A minibinder against a surface antigen domain-containing protein

The binder in this study covered a largely hydrophobic surface on a surface antigen domain-containing protein from Pseudomonadota. That surface ran from short helical segments near the target's N-terminus to a pocket where a helix met a set of strands. The starting design was a 65-residue minibinder that laid two helices across it. All structures and binding effects described here were predicted by computation, and none was measured in an experiment.

Target sequence: MRAVEFATIAAIVMVSIAPSAYSQALGFMDYSPIAYYTTEDNRIADEAGLDALDNYADMTVRKWSNPATGASGTITPLETYSNEAGHTCRKARAIDRTTSPPLQGQFTFHLCKDPEKGWQFVKKK

Starting binder sequence: DDDVDSSPPMSFGAVKLKTEFIDKLKKLKDNGILDDEEITELIEAFQKRLKKKGFNVNLDLDLID

The two are predicted to dock like this:
Amino acid sequence: MRAVEFATIAAIVMVSIAPSAYSQALGFMDYSPIAYYTTEDNRIADEAGLDALDNYADMTVRKWSNPATGASGTITPLETYSNEAGHTCRKARAIDRTTSPPLQGQFTFHLCKDPEKGWQFVKKK
Amino acid sequence: DDDVDSSPPMSFGAVKLKTEFIDKLKKLKDNGILDDEEITELIEAFQKRLKKKGFNVNLDLDLID
Repeated sequence: MRAVEFATIAAIVMVSIAPSAYSQALGFMDYSPIAYYTTEDNRIADEAGLDALDNYADMTVRKWSNPATGASGTITPLETYSNEAGHTCRKARAIDRTTSPPLQGQFTFHLCKDPEKGWQFVKKK
Repeated sequence: DDDVDSSPPMSFGAVKLKTEFIDKLKKLKDNGILDDEEITELIEAFQKRLKKKGFNVNLDLDLID
């Protein structure tokens, strides 16, 4: 009678997402300066970015800062070209900084100016 | 509308964060660590964290690809 009660191997081995995989995918936000920017920091930076794209020559640095928070950065157009539709496009580099915590990051991106929509990030040509 | 004048404000910060997230996600997928369902969960978690930080999630996530 006892031999009949072989418990099935209920190896409830849950193959779950390792916690380290979640941290590897999302942990970068803890040390990205942009993740610490206030709404006002972002507004100042975005205004500087559009000003650089519209008004700054290639290789000319547009600086921005928010003294209230210590956030700062630059946007530098690097290259100007045309796409197949004849729109003006620019490659640009951004540097972003914080002081508390002290962080810095760099980013390069491309935008094209649509005649009706304005500057749009390029998805791919 | 047809013709609402409001282009959304440019959100450089959200684009930068999304680009770095996609790079991390691709590396984990390429190394065999994540399947498609796990990727979907991580995308939702990322969008939630962006919204918590005040970014416009819908606009920003569509701009990177």

At the start, Phe12 in the binder's first helix filled the pocket lined by target Asp46, Gly49, Leu50, Leu53, Phe109 and Phe121. Binder Phe21, Leu28, Leu42 and Phe46 gathered around the target's helical stretch from Tyr22 to Met29. Each variant was made from the best design so far, called the parent, and compared with it. Mutations always refer to the binder, and they were carried forward only when a variant became the parent.

Leu28→Arg/Asp65→Ala gave a poorer predicted binder than the starting design. Binder Leu28, in the first helix, had rested against target Gln24 and Ala25. Arginine hydrogen-bonded to the glutamine but left the alanine, as did binder Lys24. Position 65 had no lasting contact in either form. The new polar bond may have been poor compensation for uncovering a small hydrophobic patch.

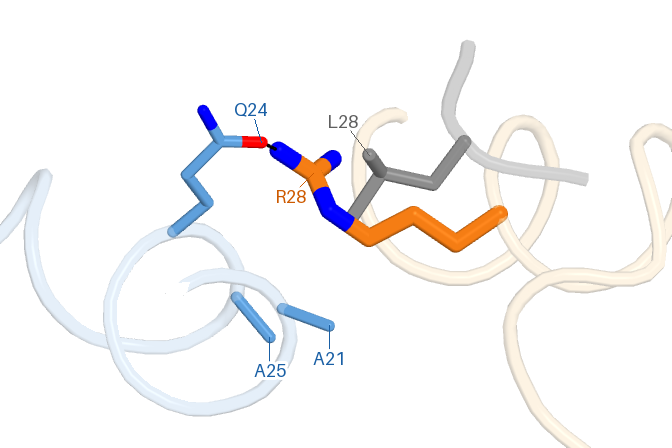
Leu28→Arg near target Ala21, Gln24 and Ala25, with the old side chain in gray, the new one in orange and target residues in blue. These views use one predicted model apiece and draw its polar contacts as dashes; the text goes by what most predictions agree on, which may be fewer bonds.

Met10→Gln/Lys16→Phe came out ahead in the prediction and became the parent. In the first helix, Phe16 kept the lysine's contacts with target Ile34 and Phe107, but lost Phe109 and a salt bridge to Asp96. In the preceding loop, Gln10 only grazed target Phe121, whereas methionine had also reached Leu50, Leu111 and Trp119. Elsewhere, binder Ser11 gained a hydrogen bond to target Asp46, and binder Leu50 met target Met29. The losses at the mutated sites do not explain the gain, which may have reflected a better overall seating.

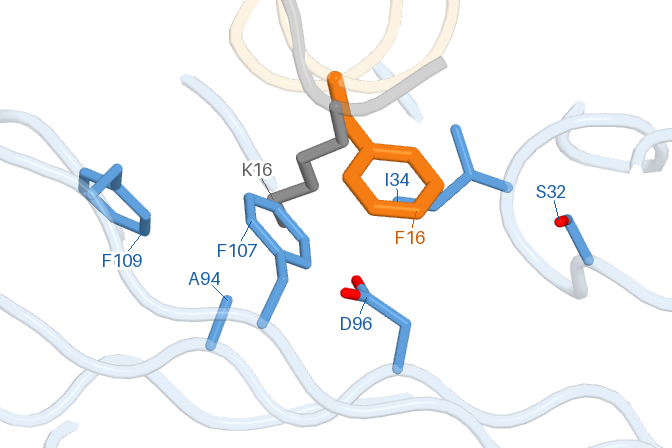
Lys16→Phe among target Ile34, Asp96, Phe107 and Phe109.

With Glu41→Asp/Lys53→Phe, both in the second helix, predicted binding was weaker. Binder Glu41 had no persistent partner in this parent, while aspartate touched target Ile17. Phe53 lay against target Met29 and Ala35 but could not make the lysine's hydrogen bond to the Ala35 backbone. Added contact was therefore no guarantee of improvement, although neither mutation could be blamed alone.

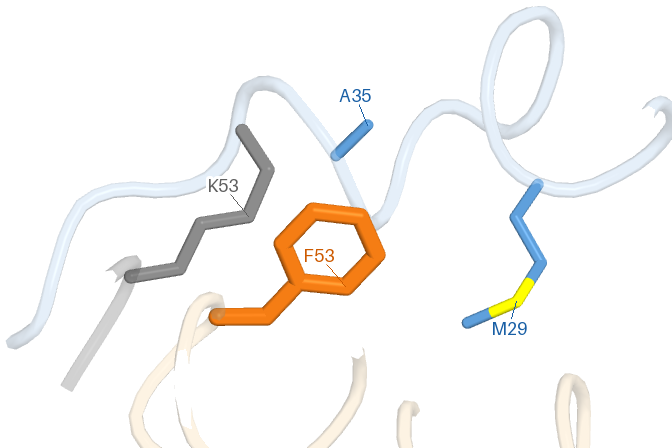
Lys53→Phe beside target Met29 and Ala35.

Glu20→Gln/Arg49→Phe was predicted to be severely damaging. Gln20 stayed against target Phe28, as glutamate had. In the second helix, Phe49 retained target Met29 and reached Ala35, but the arginine's salt bridge to target Asp30 was gone. Binder Phe21 also lost target Ala25, and binder Leu50 lost target Met29. Arginine probably suited this site because it offered both an aliphatic stem for the methionine and a positive tip for the aspartate.

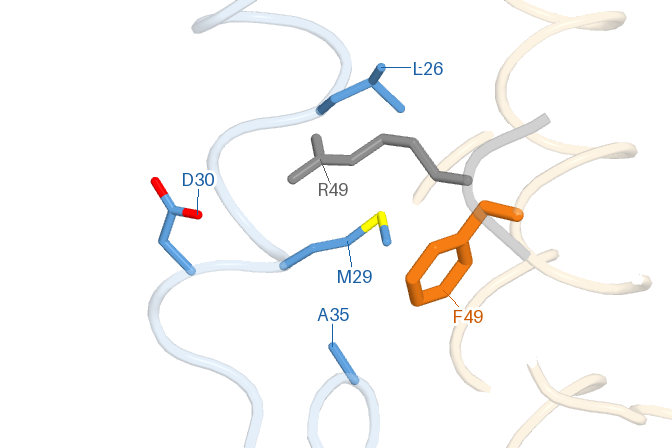
Arg49→Phe with target Leu26, Met29, Asp30 and Ala35.

Phe46→Thr/Leu50→Phe fell far behind the parent in the prediction. The ring of binder Phe46, in the second helix, had covered target Leu26 and Met29, whereas the small, polar threonine touched target Phe28 instead. The new Phe50 met target Phe28 and Met29, but binder Phe21 lost target Ala25 and Leu26. A ring one helical turn away apparently could not replace the original one.

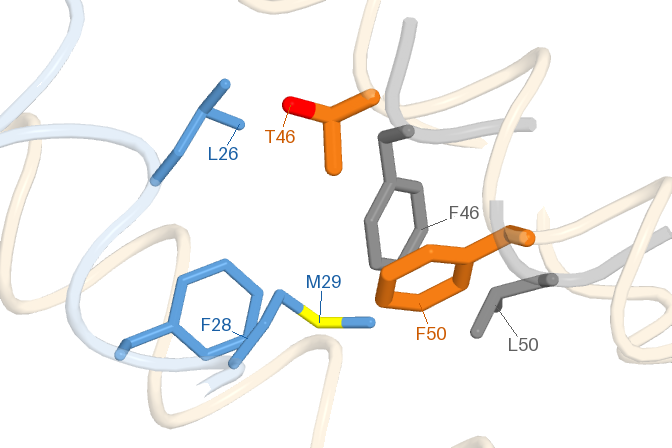
Phe46→Thr/Leu50→Phe near target Leu26, Phe28 and Met29.

Phe12→His/Glu41→Tyr weakened predicted binding. His12 kept target Phe109 and Phe121, reached Phe107 and hydrogen-bonded to Asp96. It gave up the helical wall of the pocket, formed by target Asp46, Gly49, Leu50 and Leu53. Tyr41 picked up target Ile17 and Tyr22. The likelier source of the loss was the smaller, more polar histidine, which left part of a hydrophobic pocket unfilled.

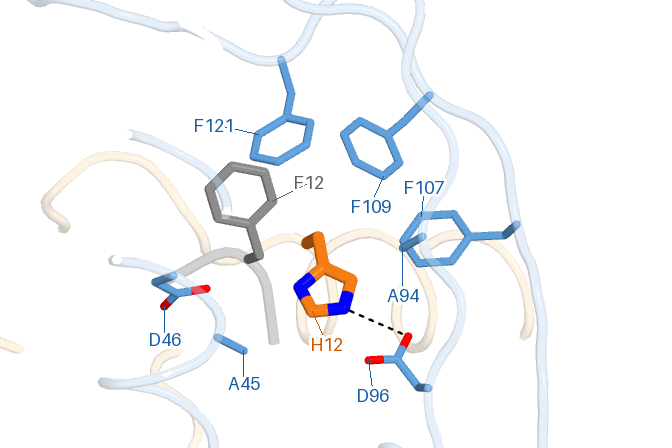
Phe12→His among target Asp46, Asp96, Phe107, Phe109 and Phe121.

Phe16→Tyr/Phe46→Thr was a much poorer predicted binder. The parent's Phe16 had touched target Ile34 and Phe107, and its Phe46 target Leu26 and Met29, but the variant could not be placed reliably enough to read new contacts. A second large setback involving Thr46 cast suspicion on that mutation without clearing the tyrosine.

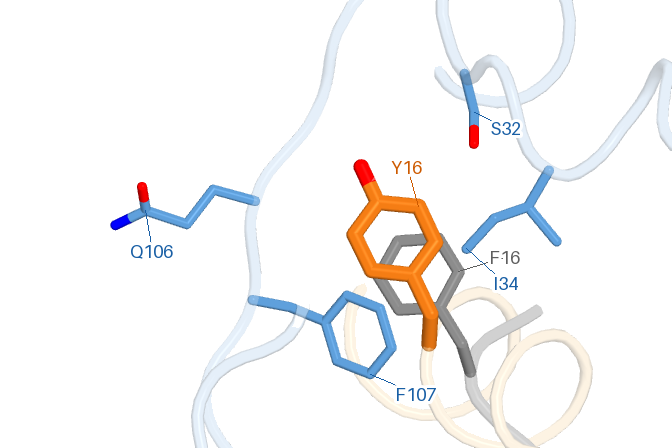
Phe16→Tyr with target Ser32, Ile34, Gln106 and Phe107.

Asp2→Tyr/Asp65→Asn was predicted to be advantageous, and both mutations passed into the new parent. Binder Asp2, in the N-terminal strand, had made no stable contact. Tyrosine spread across target Tyr81, His110, Val122, Lys123 and Lys124, and binder Asp1 gained a backbone hydrogen bond with target Lys125, despite lying near the like-charged target Glu84. Position 65 stayed unengaged. The broad ring plausibly anchored the binder's strand beside the target's, although it was not tested alone.

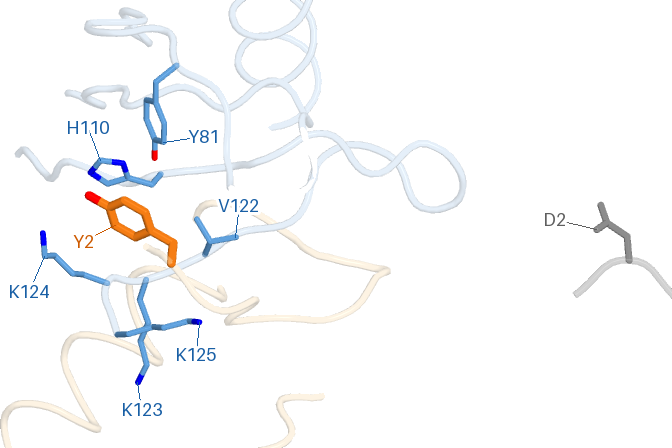
Asp2→Tyr near target Tyr81, His110 and Val122 to Lys125, with the old binder laid onto the new pose.

Predicted binding was stronger with Lys53→Leu/Leu63→Glu, which became the parent in turn. Leu53 remained against target Ala35 but lost the lysine's hydrogen bonds to the backbone of target Ala35 and Tyr37. Position 63 held no contact before or after, while binder Asp5 gained a salt bridge to target Lys123. The lysine's bonds thus seemed dispensable. The earlier variant with Phe53 may instead have suffered from the ring's bulk or from its companion mutation.

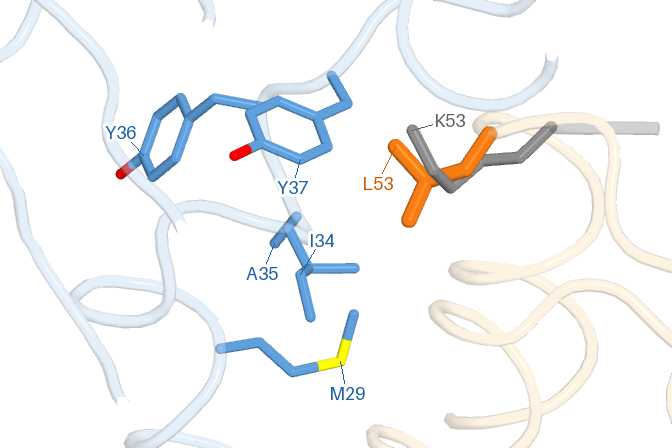
Lys53→Leu beside target Met29, Ile34, Ala35 and Tyr37.

Glu20→Asp/Phe46→Val made predicted binding much weaker. Asp20 kept target Phe28 and added Phe107, but Val46 only brushed target Leu26 and Met29. The Asp5 salt bridge and Ser11 hydrogen bond of the binder disappeared too. Valine is hydrophobic but short, and less comfortable in a helix, so hydrophobicity alone was probably insufficient at position 46. The shorter acid at position 20 may have contributed.

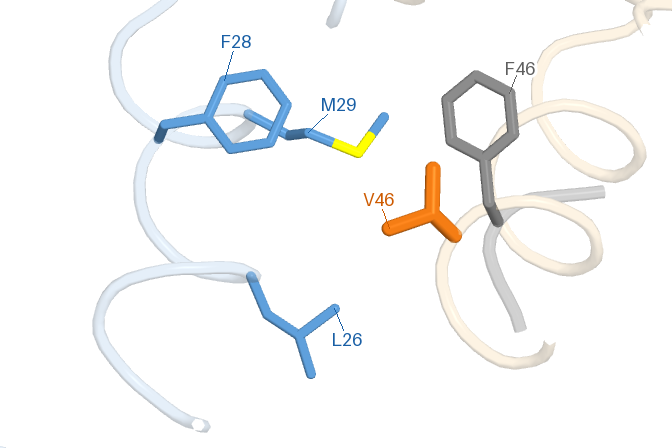
Phe46→Val with target Leu26, Phe28 and Met29.

Phe21→Tyr/Leu28→Tyr, both in the first helix, came out behind in the prediction. Tyr21 hydrogen-bonded to the backbone of target Ala25 and kept Phe28, but both it and binder Phe46 lost target Leu26. Tyr28 touched target Ala21 in place of Gln24 and Ala25. The larger side chains may have disturbed the close fit around this target helix.

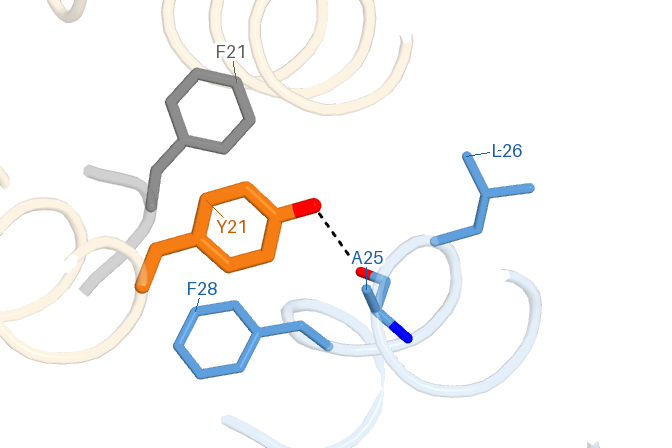
Phe21→Tyr near target Ala25, Leu26 and Phe28.

Asp3→Glu/Leu25→Val was predicted to be tolerated, with no clear change, so the parent stayed. In the binder's strand, Glu3 preserved the backbone hydrogen bond with target Lys123 and still touched Lys125, though without the salt bridge. Leucine and valine at position 25 both merely skimmed target Ala25. That salt bridge appeared to add little while the backbone pairing held.

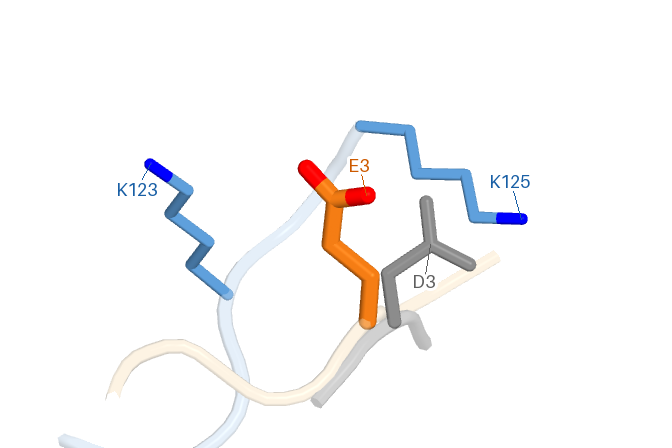
Asp3→Glu beside target Lys123 and Lys125.

Asp5→Trp/Phe46→Tyr was predicted to be damaging. Just past the binder's strand, Trp5 still lay along target Phe121, Val122 and Lys123, but lost the backbone hydrogen bond with Phe121 and the salt bridge to Lys123. Tyr46 kept target Leu26 and lost Met29, while binder Phe12 lost target Leu50. Either a bulky residue disrupting the backbone pairing or a hydroxyl in a hydrophobic patch could have been responsible.

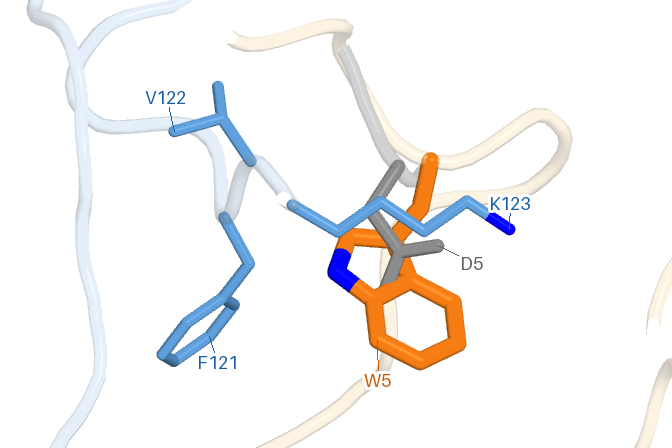
Asp5→Trp along target Phe121, Val122 and Lys123.

Asp1→Asn/Asp5→Leu finished level with the parent in the prediction and was not kept. Asn1 retained its backbone bond with target Lys125 and removed the negative charge near target Glu84. Leu5 lost the salt bridge to target Lys123 but, unlike tryptophan, preserved the backbone bond with Phe121. Binder Pro8 gained target Lys117 to Trp119, and binder Tyr2 lost target His110. These changes either mattered little or cancelled out.

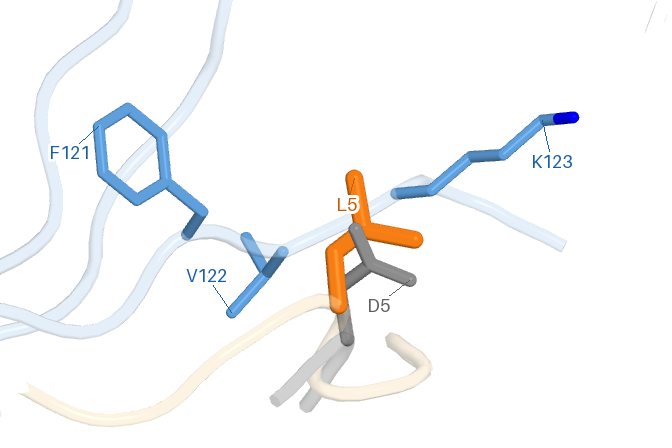
Asp5→Leu with target Phe121, Val122 and Lys123.

Lys24→Arg/Glu38→Gln left predicted binding about the same, and the parent was retained. Arg24 leaned on target Phe28 as lysine had, consistent with an exchange between long, positively charged side chains. Gln38 made only glancing contact with target Ile17, where glutamate had had no regular partner.

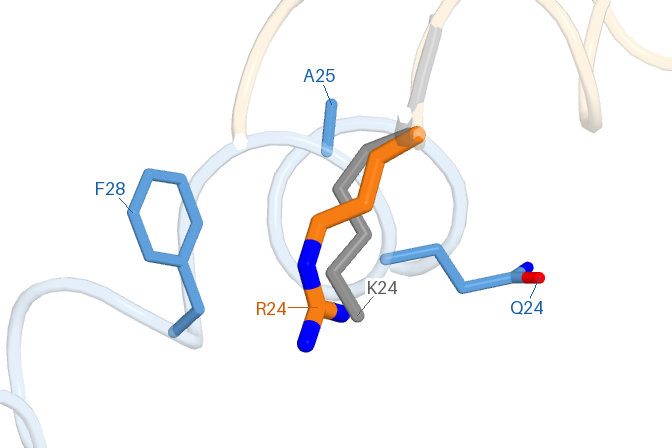
Lys24→Arg near target Gln24, Ala25 and Phe28.

Phe16→Gln/Glu41→Ala was neutral in the prediction and did not replace the parent. Gln16 maintained the contacts with target Ile34 and Phe107, and position 41 stayed unengaged. Binder Thr19 and Phe55 gained target Phe107 and Ile34 respectively, while binder Asp5 lost its packing along the target strand. Although Phe16 had arrived in an improved variant, its ring did not appear essential.

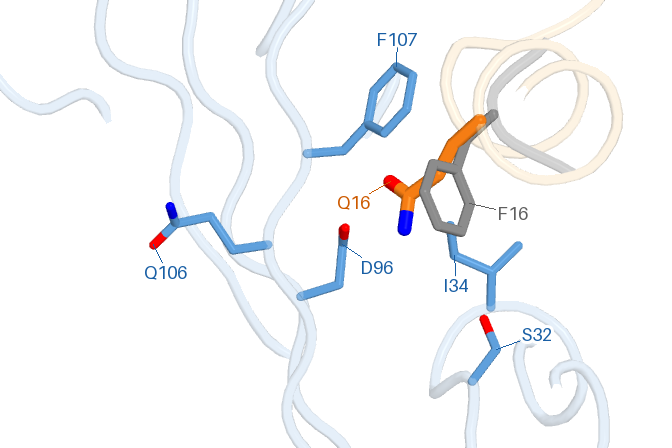
Phe16→Gln among target Ile34, Asp96 and Phe107.

Phe16→Met/Glu41→Lys was predicted to be tolerated without gain, leaving the parent in place. The flexible methionine held target Ile34 and Phe107 and extended to Ala94 and Phe109, but the wider reach brought no evident benefit. Lys41 found no consistent partner, which probably explains why the charge could be reversed there.

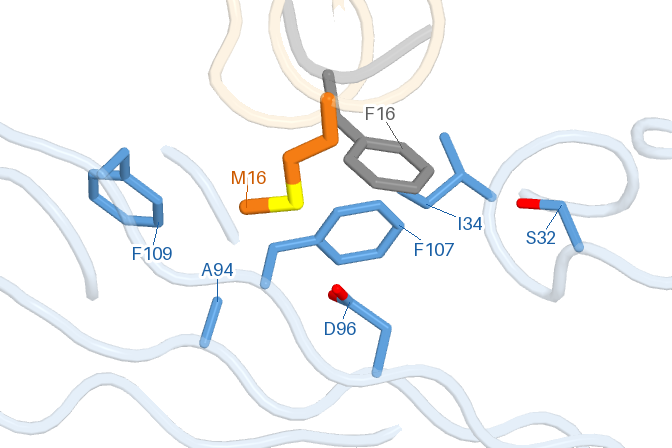
Phe16→Met with target Ile34, Ala94, Phe107 and Phe109.

With Lys24→Arg/Glu41→Ala, predicted binding was essentially unchanged, and neither mutation was adopted. Arg24 kept target Phe28 and this time hydrogen-bonded to the backbone of target Gln24. Ala41 lightly touched target Val15 and Ile17, and binder Asp5 again loosened from the target strand. A hydrogen bond that must compete with water often adds little, as may have happened here.

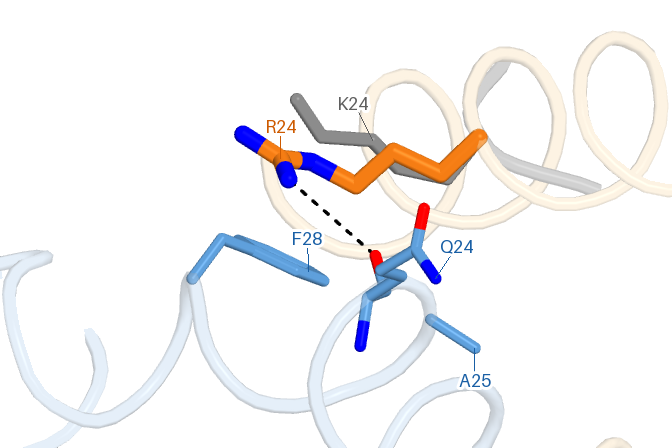
Lys24→Arg beside target Gln24, Ala25 and Phe28.

Asp35→Asn/Glu41→Asp roughly matched the parent in the prediction and was not carried forward. Neither position 35, in the loop between the binder's helices, nor position 41 held onto the target before or after. This tolerance of Asp41 suggested that Phe53 had caused the earlier setback of that pair, although the parent had since changed.

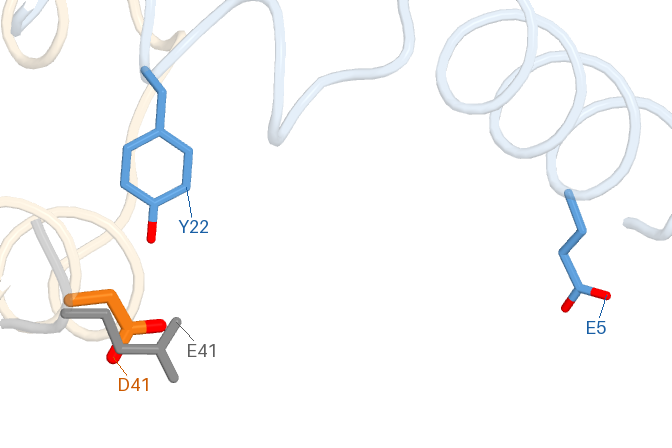
Glu41→Asp with target Glu5 and Tyr22.

The best design overall was the parent established by Lys53→Leu/Leu63→Glu. Relative to the start it carried Asp2→Tyr/Met10→Gln/Lys16→Phe/Lys53→Leu/Leu63→Glu/Asp65→Asn. It was a far better predicted binder than the starting design, and its interface was modelled with confidence.

Final binder sequence: DYDVDSSPPQSFGAVFLKTEFIDKLKKLKDNGILDDEEITELIEAFQKRLKKLGFNVNLDLDEIN

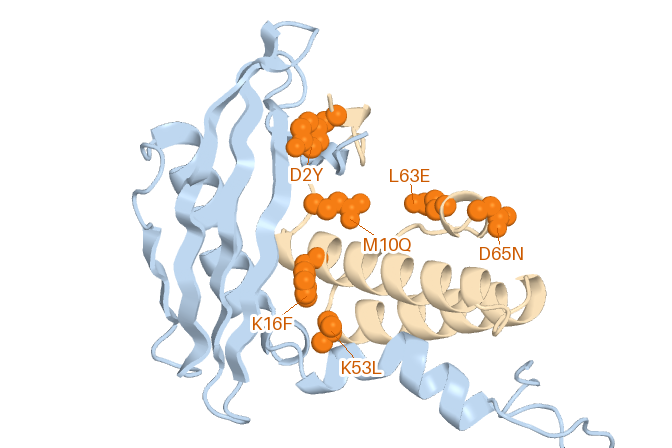
The whole final complex, with the target in pale blue, the binder in pale orange and side chains that differ from the start as orange spheres.

Taken together, the predictions favored a binder with well-fitted aromatic anchors. Binder Phe12 occupied the pocket around target Leu50, Phe109 and Phe121, while binder Phe21 and Phe46 enclosed target Ala25, Leu26, Phe28 and Met29. Binder Tyr2 extended the interface to target Tyr81 and His110, alongside backbone pairing with the target's C-terminal strand. Around these anchors, the predictions favored leucine at binder positions 28 and 53 and arginine at 49, facing target Asp30. Binder position 16 accepted phenylalanine, methionine or glutamine, position 24 accepted lysine or arginine, and positions 1, 3, 25, 35, 38 and 41 also allowed substitution.

Because mutations came in pairs, these individual preferences remain inferences. The most consistent warning was against replacing binder Phe46, especially with a small side chain. The predictions also argued against more polar rings at binder positions 12 and 21, bulky replacements at 5, 28 and 53, and exchanging the charge at 49 for a ring, even where those changes created new contacts.